# Substitutions in a minibinder against Anaerolineae acylphosphatase

The target is acylphosphatase from Anaerolineae.

Target sequence: MADENSSRASIHIRVWGCVQGVGFRAYVAQKASLLGINGNVEHDQVETHAEGNREALETFLVEVKKGPSASNVTEDKVEWGVFRGEFKRFRVRWF

Starting binder: SIEDELRRLFDEAVRLIPDPADARAFRRAAEEYLRNGGISPQEIFDILFENLQAAPPGSERAKRILDIMLRLMKAILERARQ

Predicted starting complex, target first:
Amino acid sequence: MADENSSRASIHIRVWGCVQGVGFRAYVAQKASLLGINGNVEHDQVETHAEGNREALETFLVEVKKGPSASNVTEDKVEWGVFRGEFKRFRVRWF
Amino acid sequence: SIEDELRRLFDEAVRLIPDPADARAFRRAAEEYLRNGGISPQEIFDILFENLQAAPPGSERAKRILDIMLRLMKAILERARQ
């Protein structure tokens, strides 16, 4: 059996730039769903907390930094951490 | 008025929700939001996002739901600034 702790992680992603009013939070949530990632996304900053398979999170990070086509991410902060099992689903806070 | 625009957007959105129970929940949440602009429209968007994810990827319905969500977000934020 694979070592679940070494294959799983958490990530905290904050992005800034031209990221408001472009569907960024919906974009993040759709990518998380496709990659089997739990967590949340909130604020118009945009701020994401996510947990899951490390390779899936690496792909997720690339997608979040790219953003939807109407966005322009100019700054990001990324913090990796341990998997804690904090999330049962991926939740969007729209407000 | 922004309220008239919100009503038009809510009417457009509900036509994109095929499940009757979801449509009823959406109408209820939208009406409560219109009556009391201080309450969070979170449930409105949760319902729309669930229906966006349930629609076939790239379908016309998915595109219309996302477009309505973006237009609603803009209108809601504008109302909050007043």
């Amino acid at each position: 059996m694979a070592d679940e702790n070494s294959s799983r992680a958490s990530i905290h992603i904050r992005v800034w730039g031209c990221v408001q009013g472009v569907g960024f939070r919906a974009y993040v949530a759709q990518k998380a769903s496709l990659l089997g990632i739990n967590g949340n996304v909130e604020h118009d900053q945009v701020e994401t907390h996510a947990e899951g398979n490390r390779e899936a999170l690496e792909t997720f990070l690339v997608e979040v930094k790219k953003g939807p086509s109407a966005s322009n991410v100019t700054e990001d902060k990324v913090e990796w951490g341990v998997f804690r099992g904090e999330f049962k689903r991926f939740r969007v806070r729209w407000f | 008025s922004i309220e008239d625009e919100l009503r038009r957007l809510f009417d457009e959105a509900v036509r994109l929700i095929p499940d009757p129970a979801d449509a009823r929940a959406f109408r209820r949440a939208a009406e409560e939001y219109l009556r009391n602009g201080g309450i969070s429209p979170q449930e409105i968007f949760d319902i729309l996002f669930e229906n966006l994810q349930a629609a076939p990827p790239g379908s016309e319905r998915a595109k219309r739901i996302l477009d309505i969500m973006l237009r609603l977000m803009k209108a809601i934020l504008e109302r909050a600034r007043q």

All structures and binding outcomes here are computed predictions, not measurements.

## Helix 3 and the target helix

The first mutant combines S40G and Q53M in the binder. Loop residue S40 grazes target F95, while Q53, on helix 3, grazes target A29 and S33. Predicted binding improves over the starting design. G40 makes no lasting contact, but M53 lies against target Q30, perhaps extending the buried surface. Both substitutions are carried forward in the current lead.

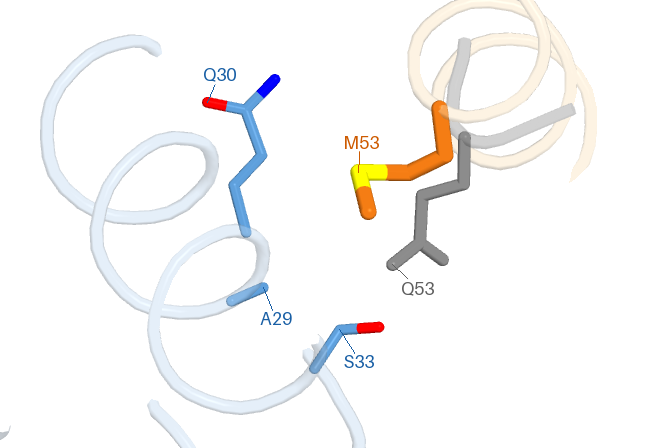
Q53M beside target A29, Q30 and S33, with the old side chain gray, the new one orange and target residues blue. In every panel, a dashed line is a polar contact in that particular model; some don't hold up in repeat predictions, and the text doesn't count them.

Next come Q42I and F45V. Binder Q42 hydrogen-bonds to the backbone of target V92 and W94 and leans on W94; F45 touches target V22, W94 and F95. With this pair, predicted affinity falls sharply. No reliable binding pose emerges, plausibly because isoleucine cannot make glutamine's side-chain hydrogen bonds and valine fills less space than phenylalanine.

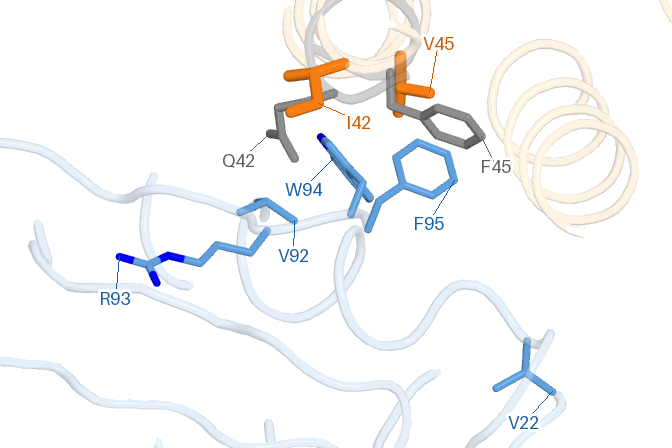
Q42I and F45V with target V22, V92, R93, W94 and F95.

F49D and L70D replace a binder ring that contacts target A26, A29, Q30 and W94, and a helix 4 leucine that meets target V22. If the binder acquires both, the complex is expected to be far less stable than the current lead's. The binder cannot be placed with confidence, and the cost of burying carboxylates against largely nonpolar surface is a likely cause.

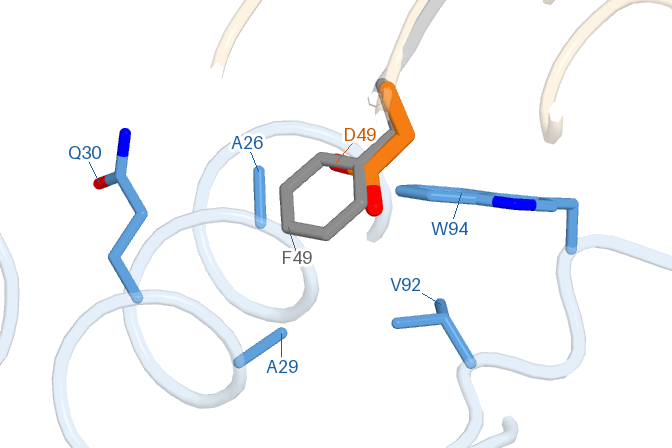
F49D, laid onto the earlier design's pose, with target A26, A29, Q30, V92 and W94.

## Around target W94 and F95

F45Y and M73L change two binder residues, on helices 3 and 4, that each touch target V22, W94 and F95. This mutant is modelled to bind much less tightly than the current lead. Both positions lose V22, L73 also loses W94, and binder Q42 stops leaning on W94. The added hydroxyl or the shorter, branched leucine may upset their shared packing.

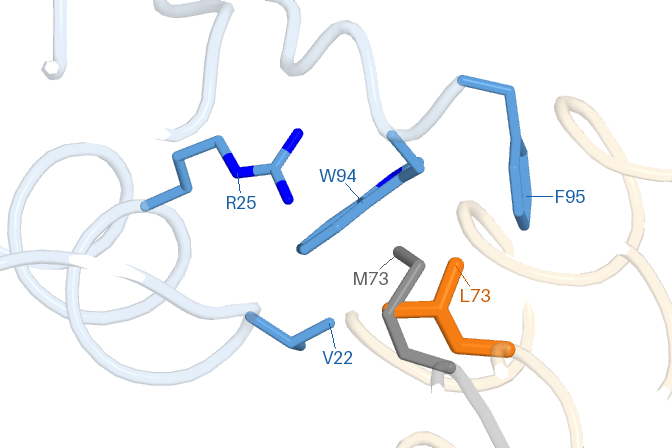
M73L with target V22, R25, W94 and F95.

P41M, at a binder proline touching target F95, is paired with F45V, which again removes the ring beside target V22, W94 and F95. Predicted binding deteriorates against the current lead. M41 keeps F95 and binder L77 now reaches it, while V45 holds W94 and F95 but loses V22. Valine may be too small for this space.

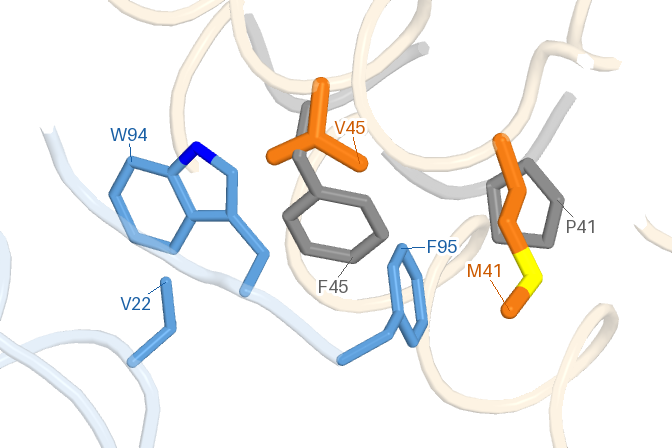
P41M and F45V with target V22, W94 and F95.

P41A and I76D alter two binder residues resting against target F95, one from each of helices 3 and 4. With these substitutions, affinity is expected to drop steeply. Both new residues still touch F95, so the contacts alone do not explain it, though a charge held against an aromatic face is probably costly.

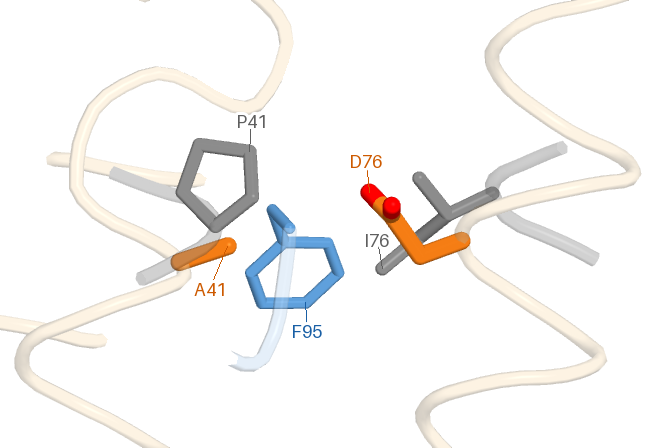
P41A and I76D with target F95.

P41A is then combined with M73H. Binder P41 meets target F95, and M73 meets target V22, W94 and F95. With both in place, the modelled complex is more stable than the current lead's. A41 retains F95, and binder L77 joins it there. H73 touches V22 and F95 and hydrogen-bonds to the backbone of target W94. That bond is an attractive explanation, although its effect cannot be separated from the alanine's. Both substitutions enter the current lead.

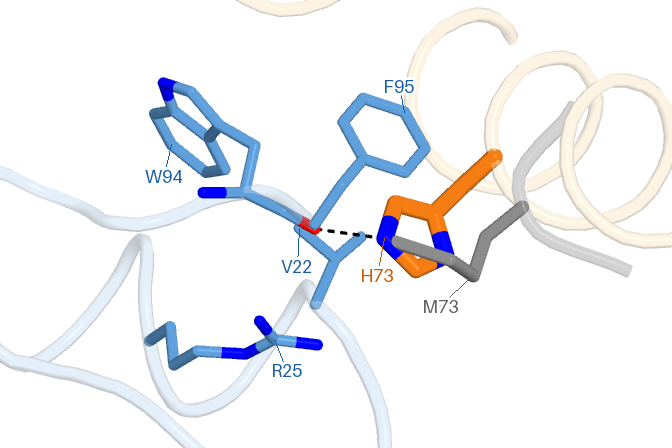
M73H with target V22, R25, W94 and F95.

## From target Q30 to the aromatic pair

F49N and M69L replace the binder ring spanning target A26, A29, Q30 and W94, and a methionine beside W94. The mutant is predicted to bind far less tightly than the current lead. Its pose is unresolved. A small polar amide probably cannot replace the ring, though M69L may contribute.

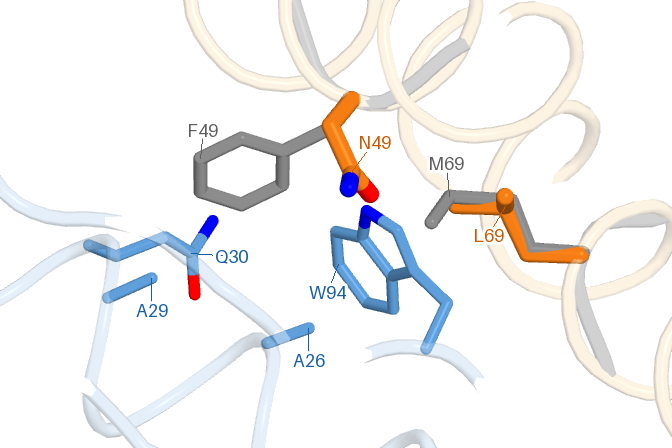
F49N and M69L, laid onto the earlier design's pose, with target A26, A29, Q30 and W94.

In D46L with M53Y, the outgoing binder aspartate hydrogen-bonds to target W94, and the methionine lies against target Q30. Computed binding deteriorates greatly. There is no dependable pose to inspect, but leucine cannot accept that hydrogen bond, and tyrosine may be too bulky beside Q30.

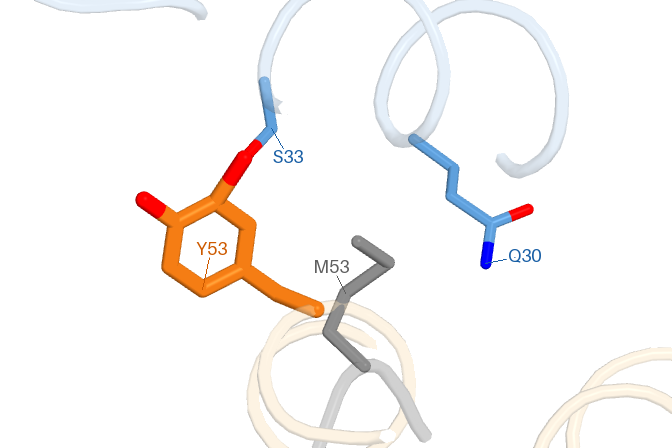
M53Y with target Q30 and S33.

L52I and I76V affect a binder leucine that skims target Q30 and an isoleucine against target F95. With this pair, predicted affinity stays about the same, and neither substitution is kept. I52 still skims Q30 and V76 still meets F95, suggesting that both sites tolerate modest aliphatic changes.

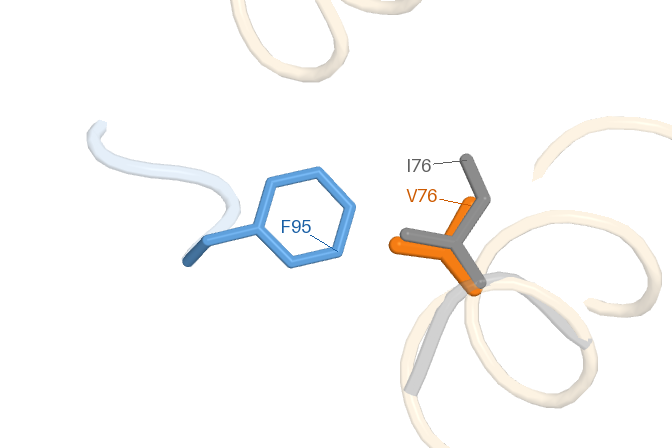
I76V with target F95.

Q42F and L70M replace the binder glutamine bonded to the backbone of target V92 and W94, and the leucine against target V22. Given both, the complex is expected to be much less stable. F42 contacts target F95 instead, M70 only brushes target V22 and G23, and binder F49 loses target Q30. The new aromatic contact seems a poor trade for backbone hydrogen bonds.

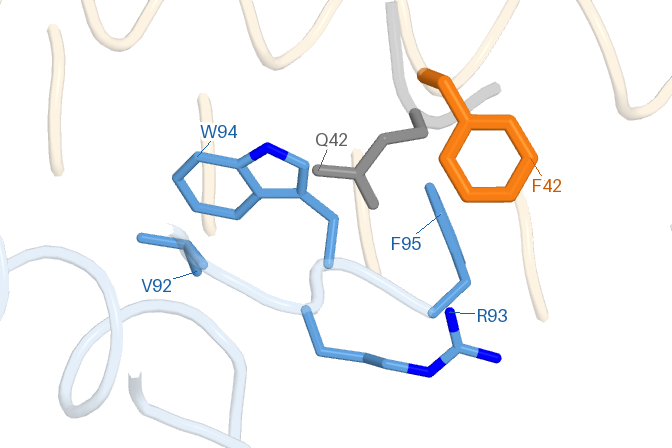
Q42F with target V92, R93, W94 and F95.

F49D now comes with the reversion H73M. Binder F49 covers target A26, A29, Q30 and W94; H73 touches target V22 and F95 and bonds to the W94 backbone. This mutant is modelled to bind far more weakly than the current lead. No convincing pose is found. Since methionine served at 73 in earlier designs, the aspartate is the stronger suspect.

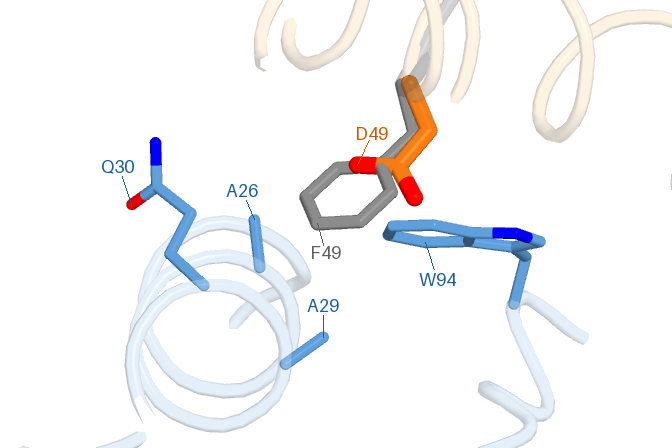
F49D, laid onto the earlier design's pose, with target A26, A29, Q30 and W94.

## Where helices 3 and 4 meet target F95 and V22

A41R and F45I change the binder alanine beside target F95 and the ring that, in the current lead, touches target W94 and F95. Predicted binding worsens severely. The binder's placement is uncertain; arginine may crowd F95, and β-branched isoleucine may fit this helical site poorly.

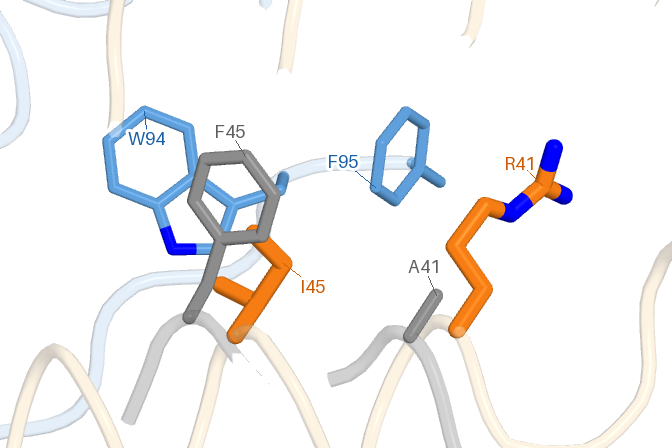
A41R and F45I with target W94 and F95.

F45A and I76L alter that same binder ring against target W94 and F95, and the isoleucine against F95. With these two, computed affinity decreases sharply. No trustworthy pose results. A cavity left by alanine seems a likelier cause than the conservative leucine, although neither is tested alone.

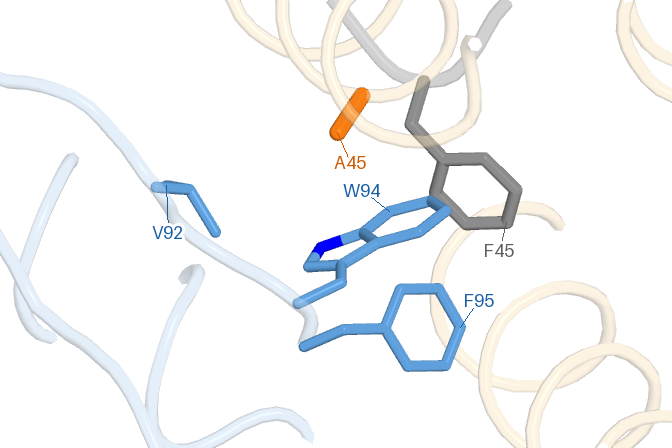
F45A with target V92, W94 and F95.

H73R and I76F replace the binder histidine that contacts target V22, F95 and the W94 backbone, and the isoleucine beside F95. If the binder takes both, the predicted complex is far less stable. It has no well-defined arrangement, perhaps because two larger side chains overfill the space around F95.

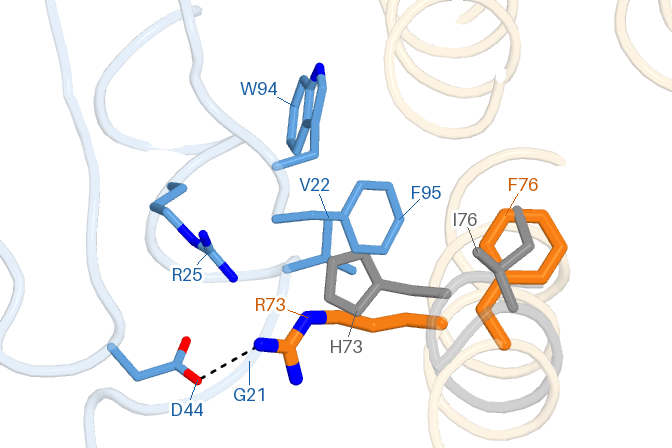
H73R and I76F with target G21, V22, R25, D44, W94 and F95.

F45L and L70Q change the binder ring against target W94 and F95 and the leucine against target V22. The mutant is predicted to bind more tightly than the current lead. L45 and Q70 keep those partners, and binder H73 now also rests against W94. Leucine may let the histidine settle closer, or glutamine may suit the surroundings of V22. Both substitutions are carried forward.

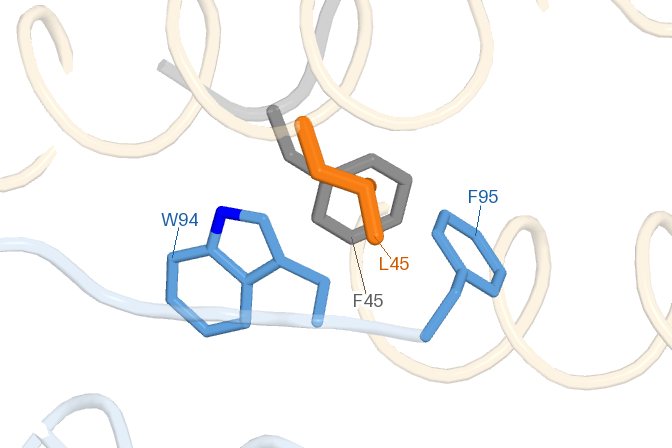
F45L with target W94 and F95.

I44N accompanies the reversion L45F. Binder I44 has no persistent target contact, while L45 touches target W94 and F95. Predicted binding holds roughly steady, and the current lead stays. N44 makes no lasting contact either. F45 adds target V22, but binder A41 and L77 lose F95, and H73 no longer rests against W94. These shifts may cancel, and they caution against crediting leucine alone for the previous gain.

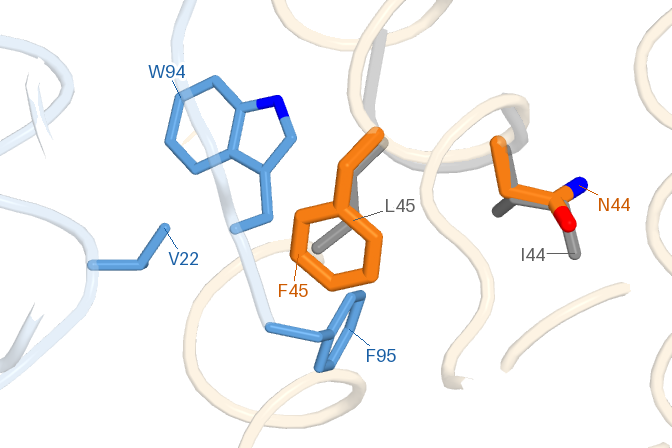
I44N and L45F with target V22, W94 and F95.

## The whole interface

The best design carries S40G, P41A, F45L, Q53M, L70Q and M73H. It is predicted to bind far better than the start, with a confidently modelled interface.

Final binder: SIEDELRRLFDEAVRLIPDPADARAFRRAAEEYLRNGGIGAQEILDILFENLMAAPPGSERAKRILDIMQRLHKAILERARQ

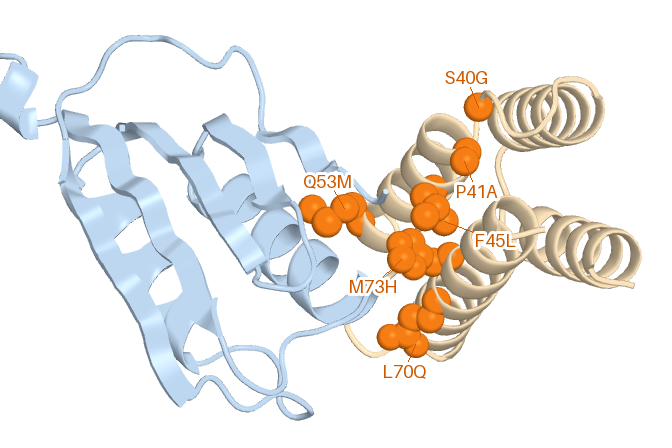
The final complex, with the target pale blue, the binder pale orange and side chains that differ from the start as orange spheres.

The predictions favor a binder that surrounds target W94 and F95 with snug nonpolar contacts and hydrogen-bonds to the nearby backbone. Because substitutions come in pairs, the preference at each position is an inference. On the binder, Q42 and H73 supply the backbone bonds, and D46 adds a hydrogen bond to W94. F49 bridges W94 and the target helix, with M53 beside target Q30, M69 beside W94 and Q70 beside target V22.

Binder position 45 does best with leucine or phenylalanine. Around target F95, the favored set is a small residue at 41, isoleucine or valine at 76, and leucine at 77. The predictions argue against hydrophobic replacements at 42 and 46, small polar or acidic residues at 49, and aspartate at 76. They also disfavor tyrosine and small or β-branched side chains at 45, and bulky additions at 41, 73 and 76.